Mutational review of a nanobody against a bacterial GIY-YIG protein

The target is a bacterial GIY-YIG domain-containing protein, possibly a single domain of it, and the binder is a 115-residue nanobody (VHH).

Target sequence: MCYVYVLQSEKDRGLYIGFTANLRRRLAEHQQGVSISTKSRRPWRLIYYEAYLEKLDAEGREKFLKSGAGRTFLKKQLRNHFELFPLTPRDLT

Starting nanobody: EVQLVESGGGLVQAGESLRLSCAASGSTSGIQTMGWYRQPPGKQREGVAAITSLDKEYYAESVKGRFAISKANAKNTVYLQMNSLRPEDTAVYYCKVRKLIDSYWGQGTQVTVSS

Backbone model:
Amino acid sequence: MCYVYVLQSEKDRGLYIGFTANLRRRLAEHQQGVSISTKSRRPWRLIYYEAYLEKLDAEGREKFLKSGAGRTFLKKQLRNHFELFPLTPRDLT
Amino acid sequence: EVQLVESGGGLVQAGESLRLSCAASGSTSGIQTMGWYRQPPGKQREGVAAITSLDKEYYAESVKGRFAISKANAKNTVYLQMNSLRPEDTAVYYCKVRKLIDSYWGQGTQVTVSS
């Protein structure tokens, strides 16, 4: 299984979108500060993920979620979450 | 596995206050977020308040200025102070904690506000 996942920063409320074959291990790495790209924005909250059998399908989905159209999708799909935990007005990767 | 026990619910008159408590036990290391949700009669469960590991507080718009969330880390306990209660606050209130991936829910406590 390949996972595409979305994190929300507790520090700045912005998103991080990633891809992994091992979701629990990768999330622990983000929280422990192993990843340079996410270290300064800790702690992180997992808010969404999808699982794919094929790696290429997961990679394609990751690209979509990182796009403007993908951001619009996430705002609608997770609207109930964002009502309590507001997304930053502008979320850049 | 995390177990959650809510307490402090009851019947009160409009304008009065209640304080809810939720004690977490079991595997409590790694809790990231603690919060309160409520389910009014005949309605969907909705978020009320949450407090994060950075002590950042979040509130639903309908309760801002009236409700205050807090926690006692040494006791693994989250509190909800509910002031200026209104009949529309009548609901079953649920404690929720979030670890990295997993979420845990309490059994719920009834809050009834009569006019």
């Amino acid at each position: 299984m390949c996972y595409v996942y979305v994190l929300q920063s507790e520090k700045d409320r912005g998103l991080y979108i990633g891809f992994t074959a091992n979701l629990r291990r990768r999330l622990a790495e983000h929280q422990q500060g192993v990843s340079i790209s996410t270290k300064s924005r800790r702690p992180w909250r997992l808010i969404y993920y999808e699982a794919y059998l094929e790696k290429l399908d997961a990679e394609g989905r990751e690209k979509f979620l990182k796009s403007g159209a993908g951001r619009t999708f996430l705002k609608k799909q997770l609207r109930n979450h964002f009502e309590l935990f507001p997304l930053t007005p502008r979320d850049l990767t | 596995e995390v177990q959650l026990v809510e307490s402090g619910g009851g019947l009160v008159q409009a304008g009065e206050s209640l304080r809810l408590s939720c004690a977490a036990s079991g595997s409590t290391s790694g809790i990231q977020t603690m919060g309160w949700y409520r389910q009014p009669p005949g309605k969907q469960r909705e978020g009320v308040a949450a407090i994060t590991s950075l002590d950042k507080e979040y509130y639903a718009e309908s309760v801002k200025g009236r409700f205050a969330i807090s926690k006692a880390n040494a006791k693994n306990t989250v509190y909800l102070q509910m002031n200026s209660l209104r009949p529309e606050d009548t609901a079953v209130y649920y404690c929720k904690v979030r670890k990295l991936i997993d979420s845990y829910w309490g059994q719920g406590t009834q809050v009834t506000v009569s006019s």

The target's site comprises helix residues L23, R24, L27, Q31 and L84, strand residues R13, W44, R45 and L46, and loop residues E10, P43, F85 and P86. Numbering is sequential along each chain and follows no antibody scheme.

Every structure and effect on binding described here comes from computation, not experiment. Each variant is built on and compared with the template, the best design up to that point.

1. T33W, in CDR1, makes the modelled interaction stronger. Threonine touches only target F85, whereas the broad indole also reaches target R45, plausibly filling space between them. W33 enters the template.

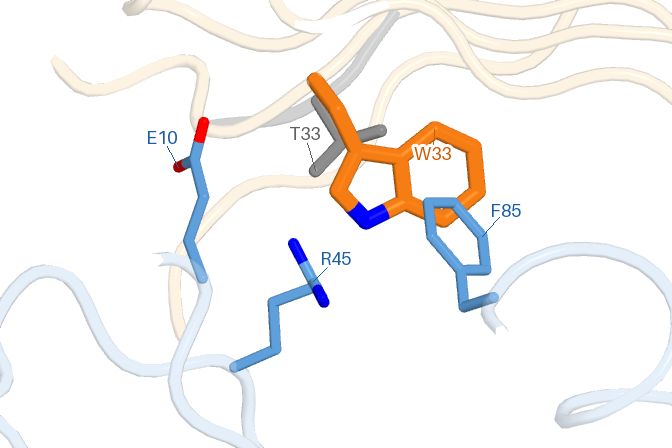
T33W is shown with the old side chain in gray, the new one in orange, and target E10, R45 and F85 in blue. Dashes in these pictures mark polar contacts in a single prediction; the text goes by what most predictions agree on, which may be fewer bonds.

2. With Y58F in CDR2, predicted affinity falls. Tyrosine rests on target F85, and phenylalanine adds L84 and P86, so the contacts do not explain why losing the hydroxyl hurts. Y58 stays.

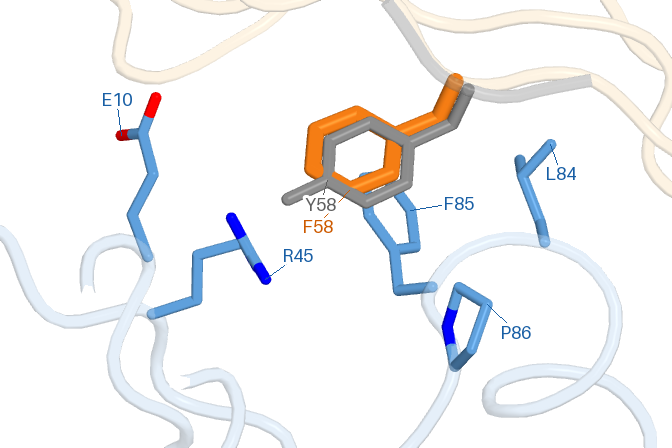
Y58F is shown with target L84, F85 and P86.

3. L100F, in CDR3, makes the modelled interaction much weaker. Leucine lies against target L27, but the variant cannot be placed reliably on the target. A rigid ring may fit this helix surface poorly.

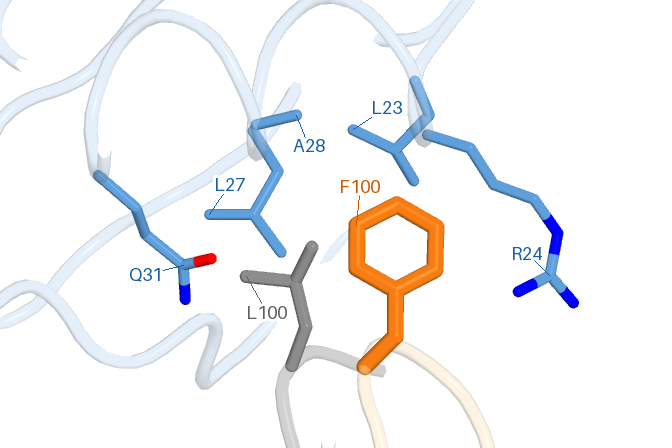
L100F appears beside target L23, R24, L27 and Q31.

4. L100W lowers predicted affinity. Tryptophan keeps the contact with target L27 and adds Q31, while binder I101 gains target Y49. Shape may matter more here than extra contact, and L100 is retained.

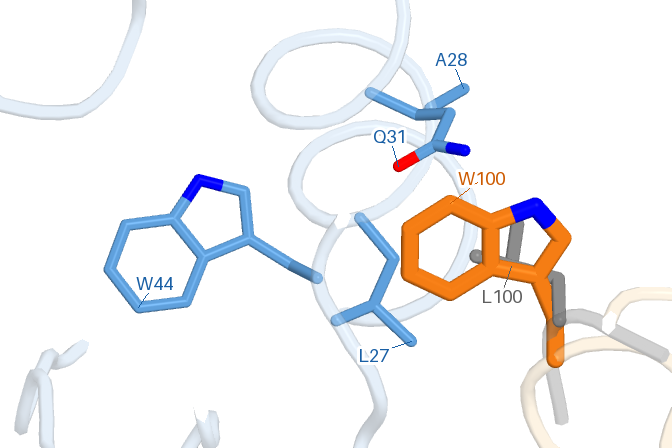
L100W is drawn with target L27, A28, Q31 and W44.

5. After D102N in CDR3, the modelled interaction gets weaker. The neutral amide gives up the salt bridge to target R24 and finds no stable partner. Binder W33 also loses target R45, and binder R98 its hydrogen bond to the target L46 backbone. The charge, which is kept, may help seat the wider interface.

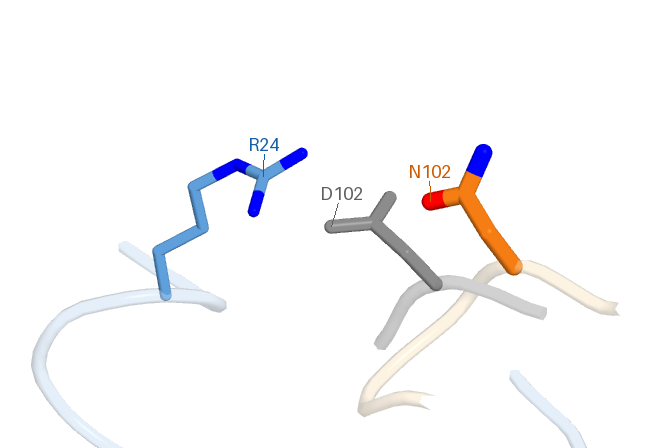
D102N is shown with target R24.

6. For Q32N/W33N/L100G/I101R, predicted affinity falls sharply. No dependable complex emerges. In the template, Q32 grazes target Q31 and W44, W33 covers R45 and F85, L100 meets L27, and I101 meets R24 and L46. Lost nonpolar surface and a positive charge near target R24 are plausible causes, but neither is isolated.

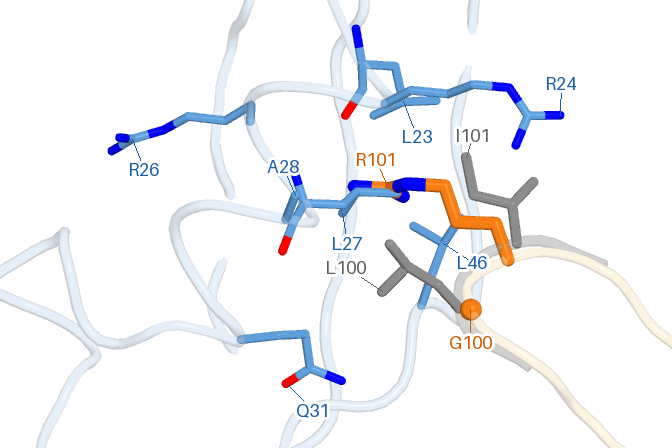
I101R and L100G are laid onto the template's pose near target R24, L27 and L46.

7. G30N/Q32N/W33N/K56Y weakens the modelled interaction. Binder position 30 has no lasting contact either way, and Y56 rests on target E10 as lysine does. Binder N32 gains a hydrogen bond to the target W44 backbone, and Y58 gains target R13. However, N33 only skims target E10, R45 and F85, and the lost packing may outweigh those gains.

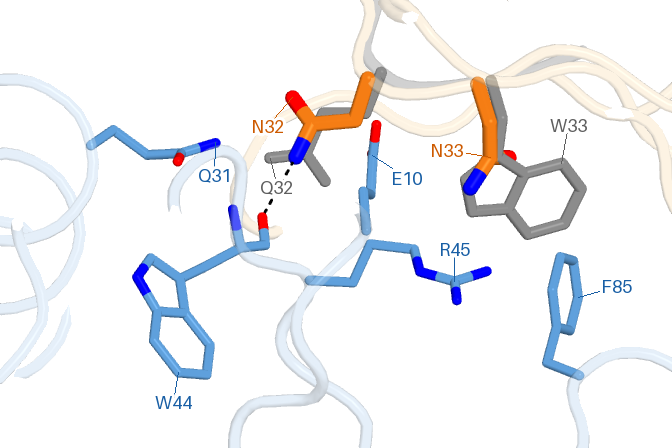
Q32N and W33N appear with target E10, W44, R45 and F85.

8. With W33N alone, predicted affinity falls. The small polar side chain hardly reaches target R45 and F85, which supports a need for the indole's broad surface. The template still carries only T33W.

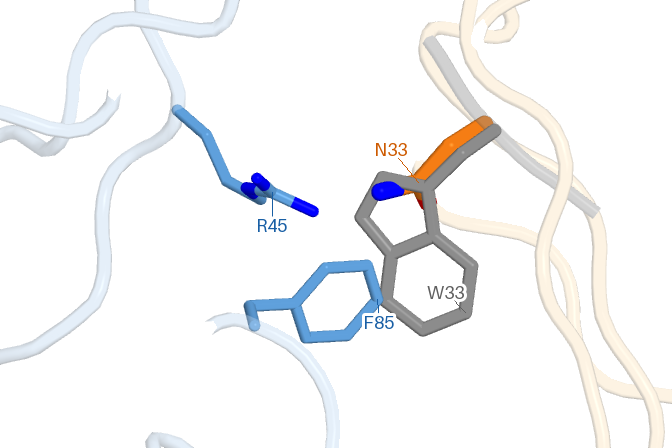
W33N is drawn with target R45 and F85.

9. With K56H in CDR2, predicted affinity rises. Lysine leans on target E10, and histidine keeps that contact while adding a hydrogen bond. The shorter, stiffer side chain probably presents a donor to the carboxylate more effectively. H56 is carried forward.

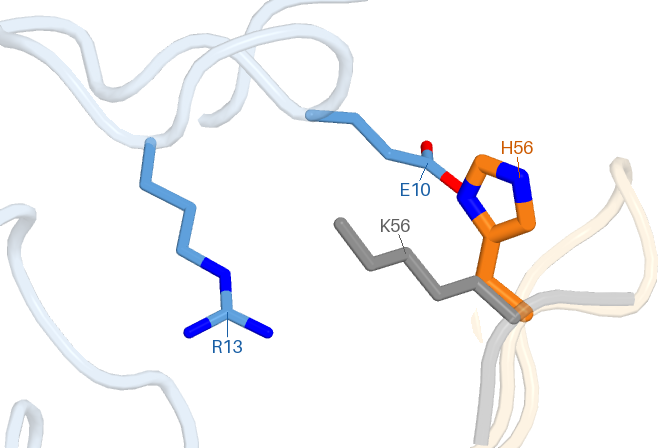
K56H is shown beside target E10 and R13.

10. L54I, in CDR2, leaves the modelled interaction weaker. Isoleucine touches target E10 as well as leucine's partner, P43. Elsewhere, binder I101 gains target L46 and binder L100 loses target Q31. These mixed changes give no clear cause, and the mutation is not adopted here.

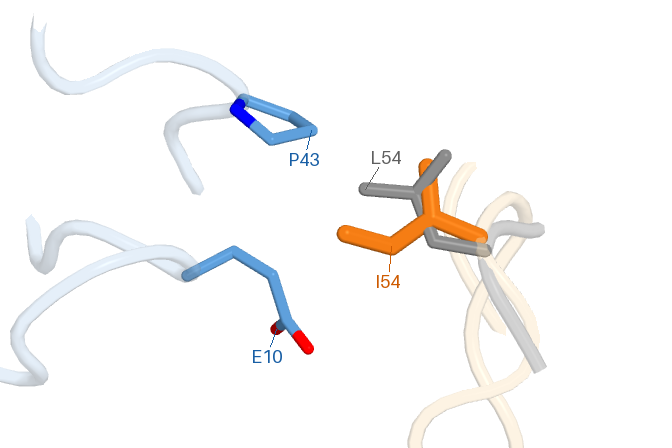
L54I appears with target E10 and P43.

11. W33I reduces predicted affinity. Isoleucine holds target R45 but loses F85, suggesting that hydrophobicity without reach is insufficient. Binder Q32 trades its hydrogen bond to the target W44 backbone for contact with R45, while in CDR3, I101 gains target L46 and L100 loses target Q31.

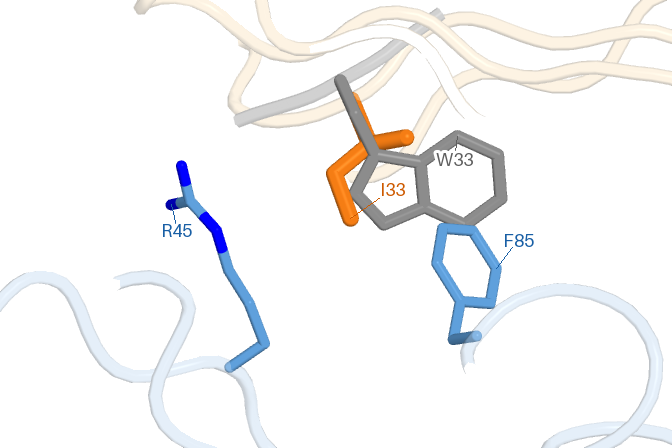
W33I is shown with target R45 and F85.

12. On the reversion W33T, the modelled interaction gets much weaker. A hydrogen bond to target R45 replaces the packing against R45 and F85, apparently a poor exchange. Binder Q32 also loses its bond to target W44, and framework Y37 leaves target L84.

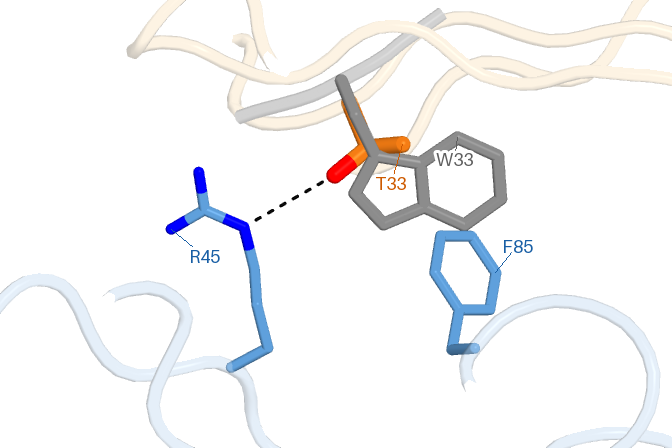
W33T is drawn beside target R45 and F85.

13. Q32N/W33N/Y58R/L100G brings a steep fall in predicted affinity. The variant has no reliable binding geometry. It alters the residue bonded to the target W44 backbone and replaces side chains covering target R45, F85, P86, L27 and Q31, so no single mutation can be blamed.

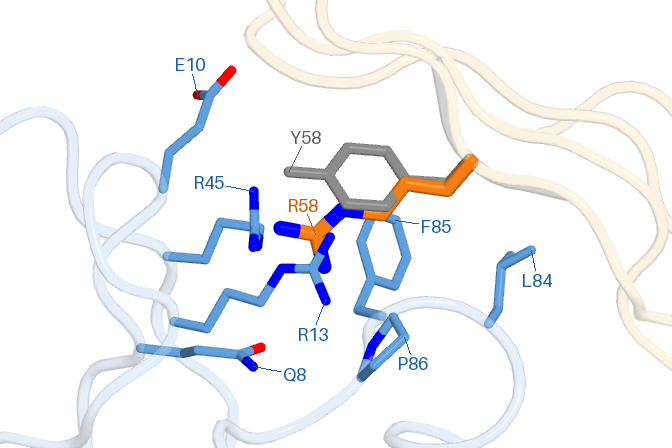
Y58R is overlaid on the template's pose near target R13, F85 and P86.

14. W33N, now on the H56 template, makes the modelled interaction far weaker. Asparagine merely brushes target E10 and R45 and loses F85. Binder Y37 and L100 lose target L84 and Q31 respectively, although I101 gains target L46. W33, which stays, may therefore support contacts beyond its own.

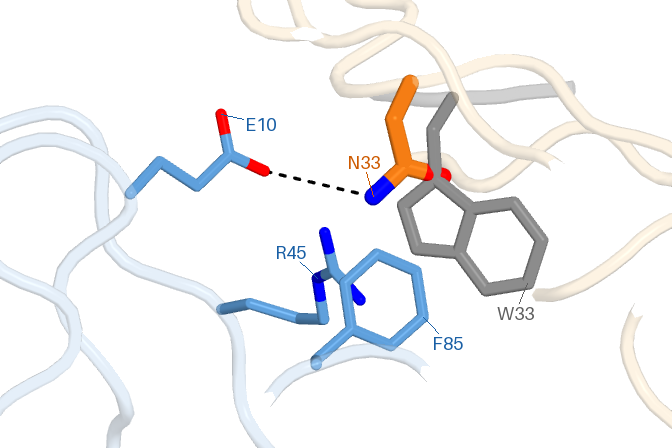
W33N appears with target E10, R45 and F85.

15. With A50Y in CDR2, predicted affinity falls greatly. Alanine sits directly against target F85, and the variant yields no trustworthy complex. There is probably too little room for a ring, and A50 remains.

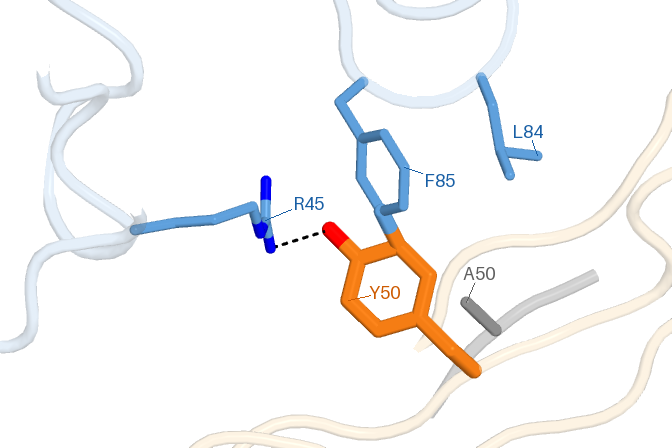
A50Y is shown with target R45, L84 and F85.

16. T28I/S53D/L54I/I101L strengthens the modelled interaction. Binder position 28 remains without a stable contact. D53, unlike the template's serine, forms a salt bridge with target R45, despite lying near the like-charged target E10. I54 adds target E10 to P43, and L101 adds target L23 to R24 and L27. Binder Y58 now packs against and hydrogen-bonds to target R13, and Q32 replaces W33 against target R45, while the backbone bonds to target W44 and L46 disappear. The salt bridge and wider helix coverage may drive the gain, but neither is isolated, and L54I alone is unfavorable. All four mutations enter the template.

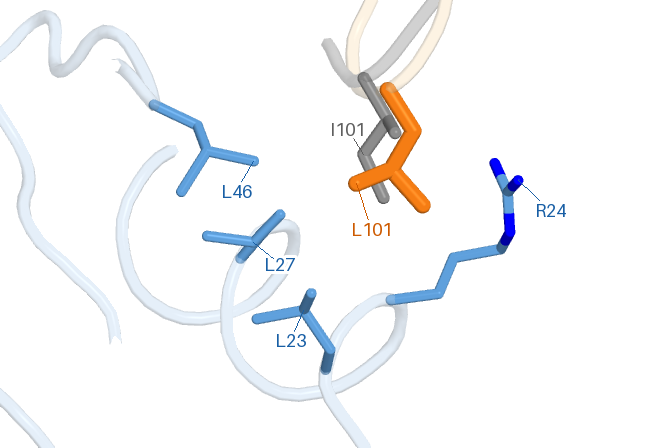
I101L is drawn with target L23, R24, L27 and L46.

17. W33Y/I54L/R98N/L101F weakens the modelled interaction. Binder Y33 keeps target F85, L54 keeps target P43 but loses E10, and N98 gives up a marginal contact with target L46. F101 holds target L23 and R24 but swaps L27 for L46 and Y49. Binder Y58 gains a hydrogen bond to target E10 and L100 gains target L46, while Q32 loses target R45. The contacts single out no cause, and the template is unchanged.

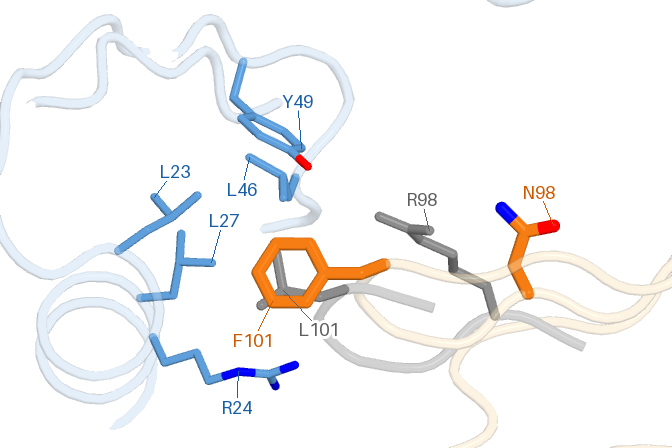
L101F and R98N appear with target L23, R24, L27, L46 and Y49.

The best design is variant 16, which carries T28I/T33W/S53D/L54I/K56H/I101L. Its interface is modelled with confidence, and its predicted affinity is far above that of the starting nanobody.

Final sequence: EVQLVESGGGLVQAGESLRLSCAASGSISGIQWMGWYRQPPGKQREGVAAITDIDHEYYAESVKGRFAISKANAKNTVYLQMNSLRPEDTAVYYCKVRKLLDSYWGQGTQVTVSS

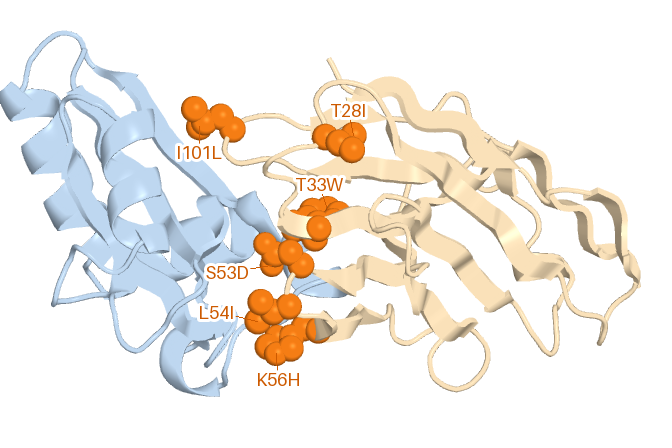
The final complex is shown with the target in pale blue, the binder in pale orange and side chains that differ from the start as orange spheres.

The predictions favor a binder that surrounds target F85 with a large aromatic at 33, a small side chain at 50 and tyrosine at 58, with framework Y37 against target L84. On the target's L23/R24/L27 helix, they favor aliphatic side chains at binder 100 and 101, and an acid at 102 to pair with R24. Target E10 suits hydrogen-bond donors, here binder T52 and H56. Binder D53 opposite target R45, I54 and L101 are supported only as part of a combination that also includes I28. The predictions argue against shrinking binder position 33, putting rings at 50 or 100, removing the hydroxyl at 58 or neutralizing 102.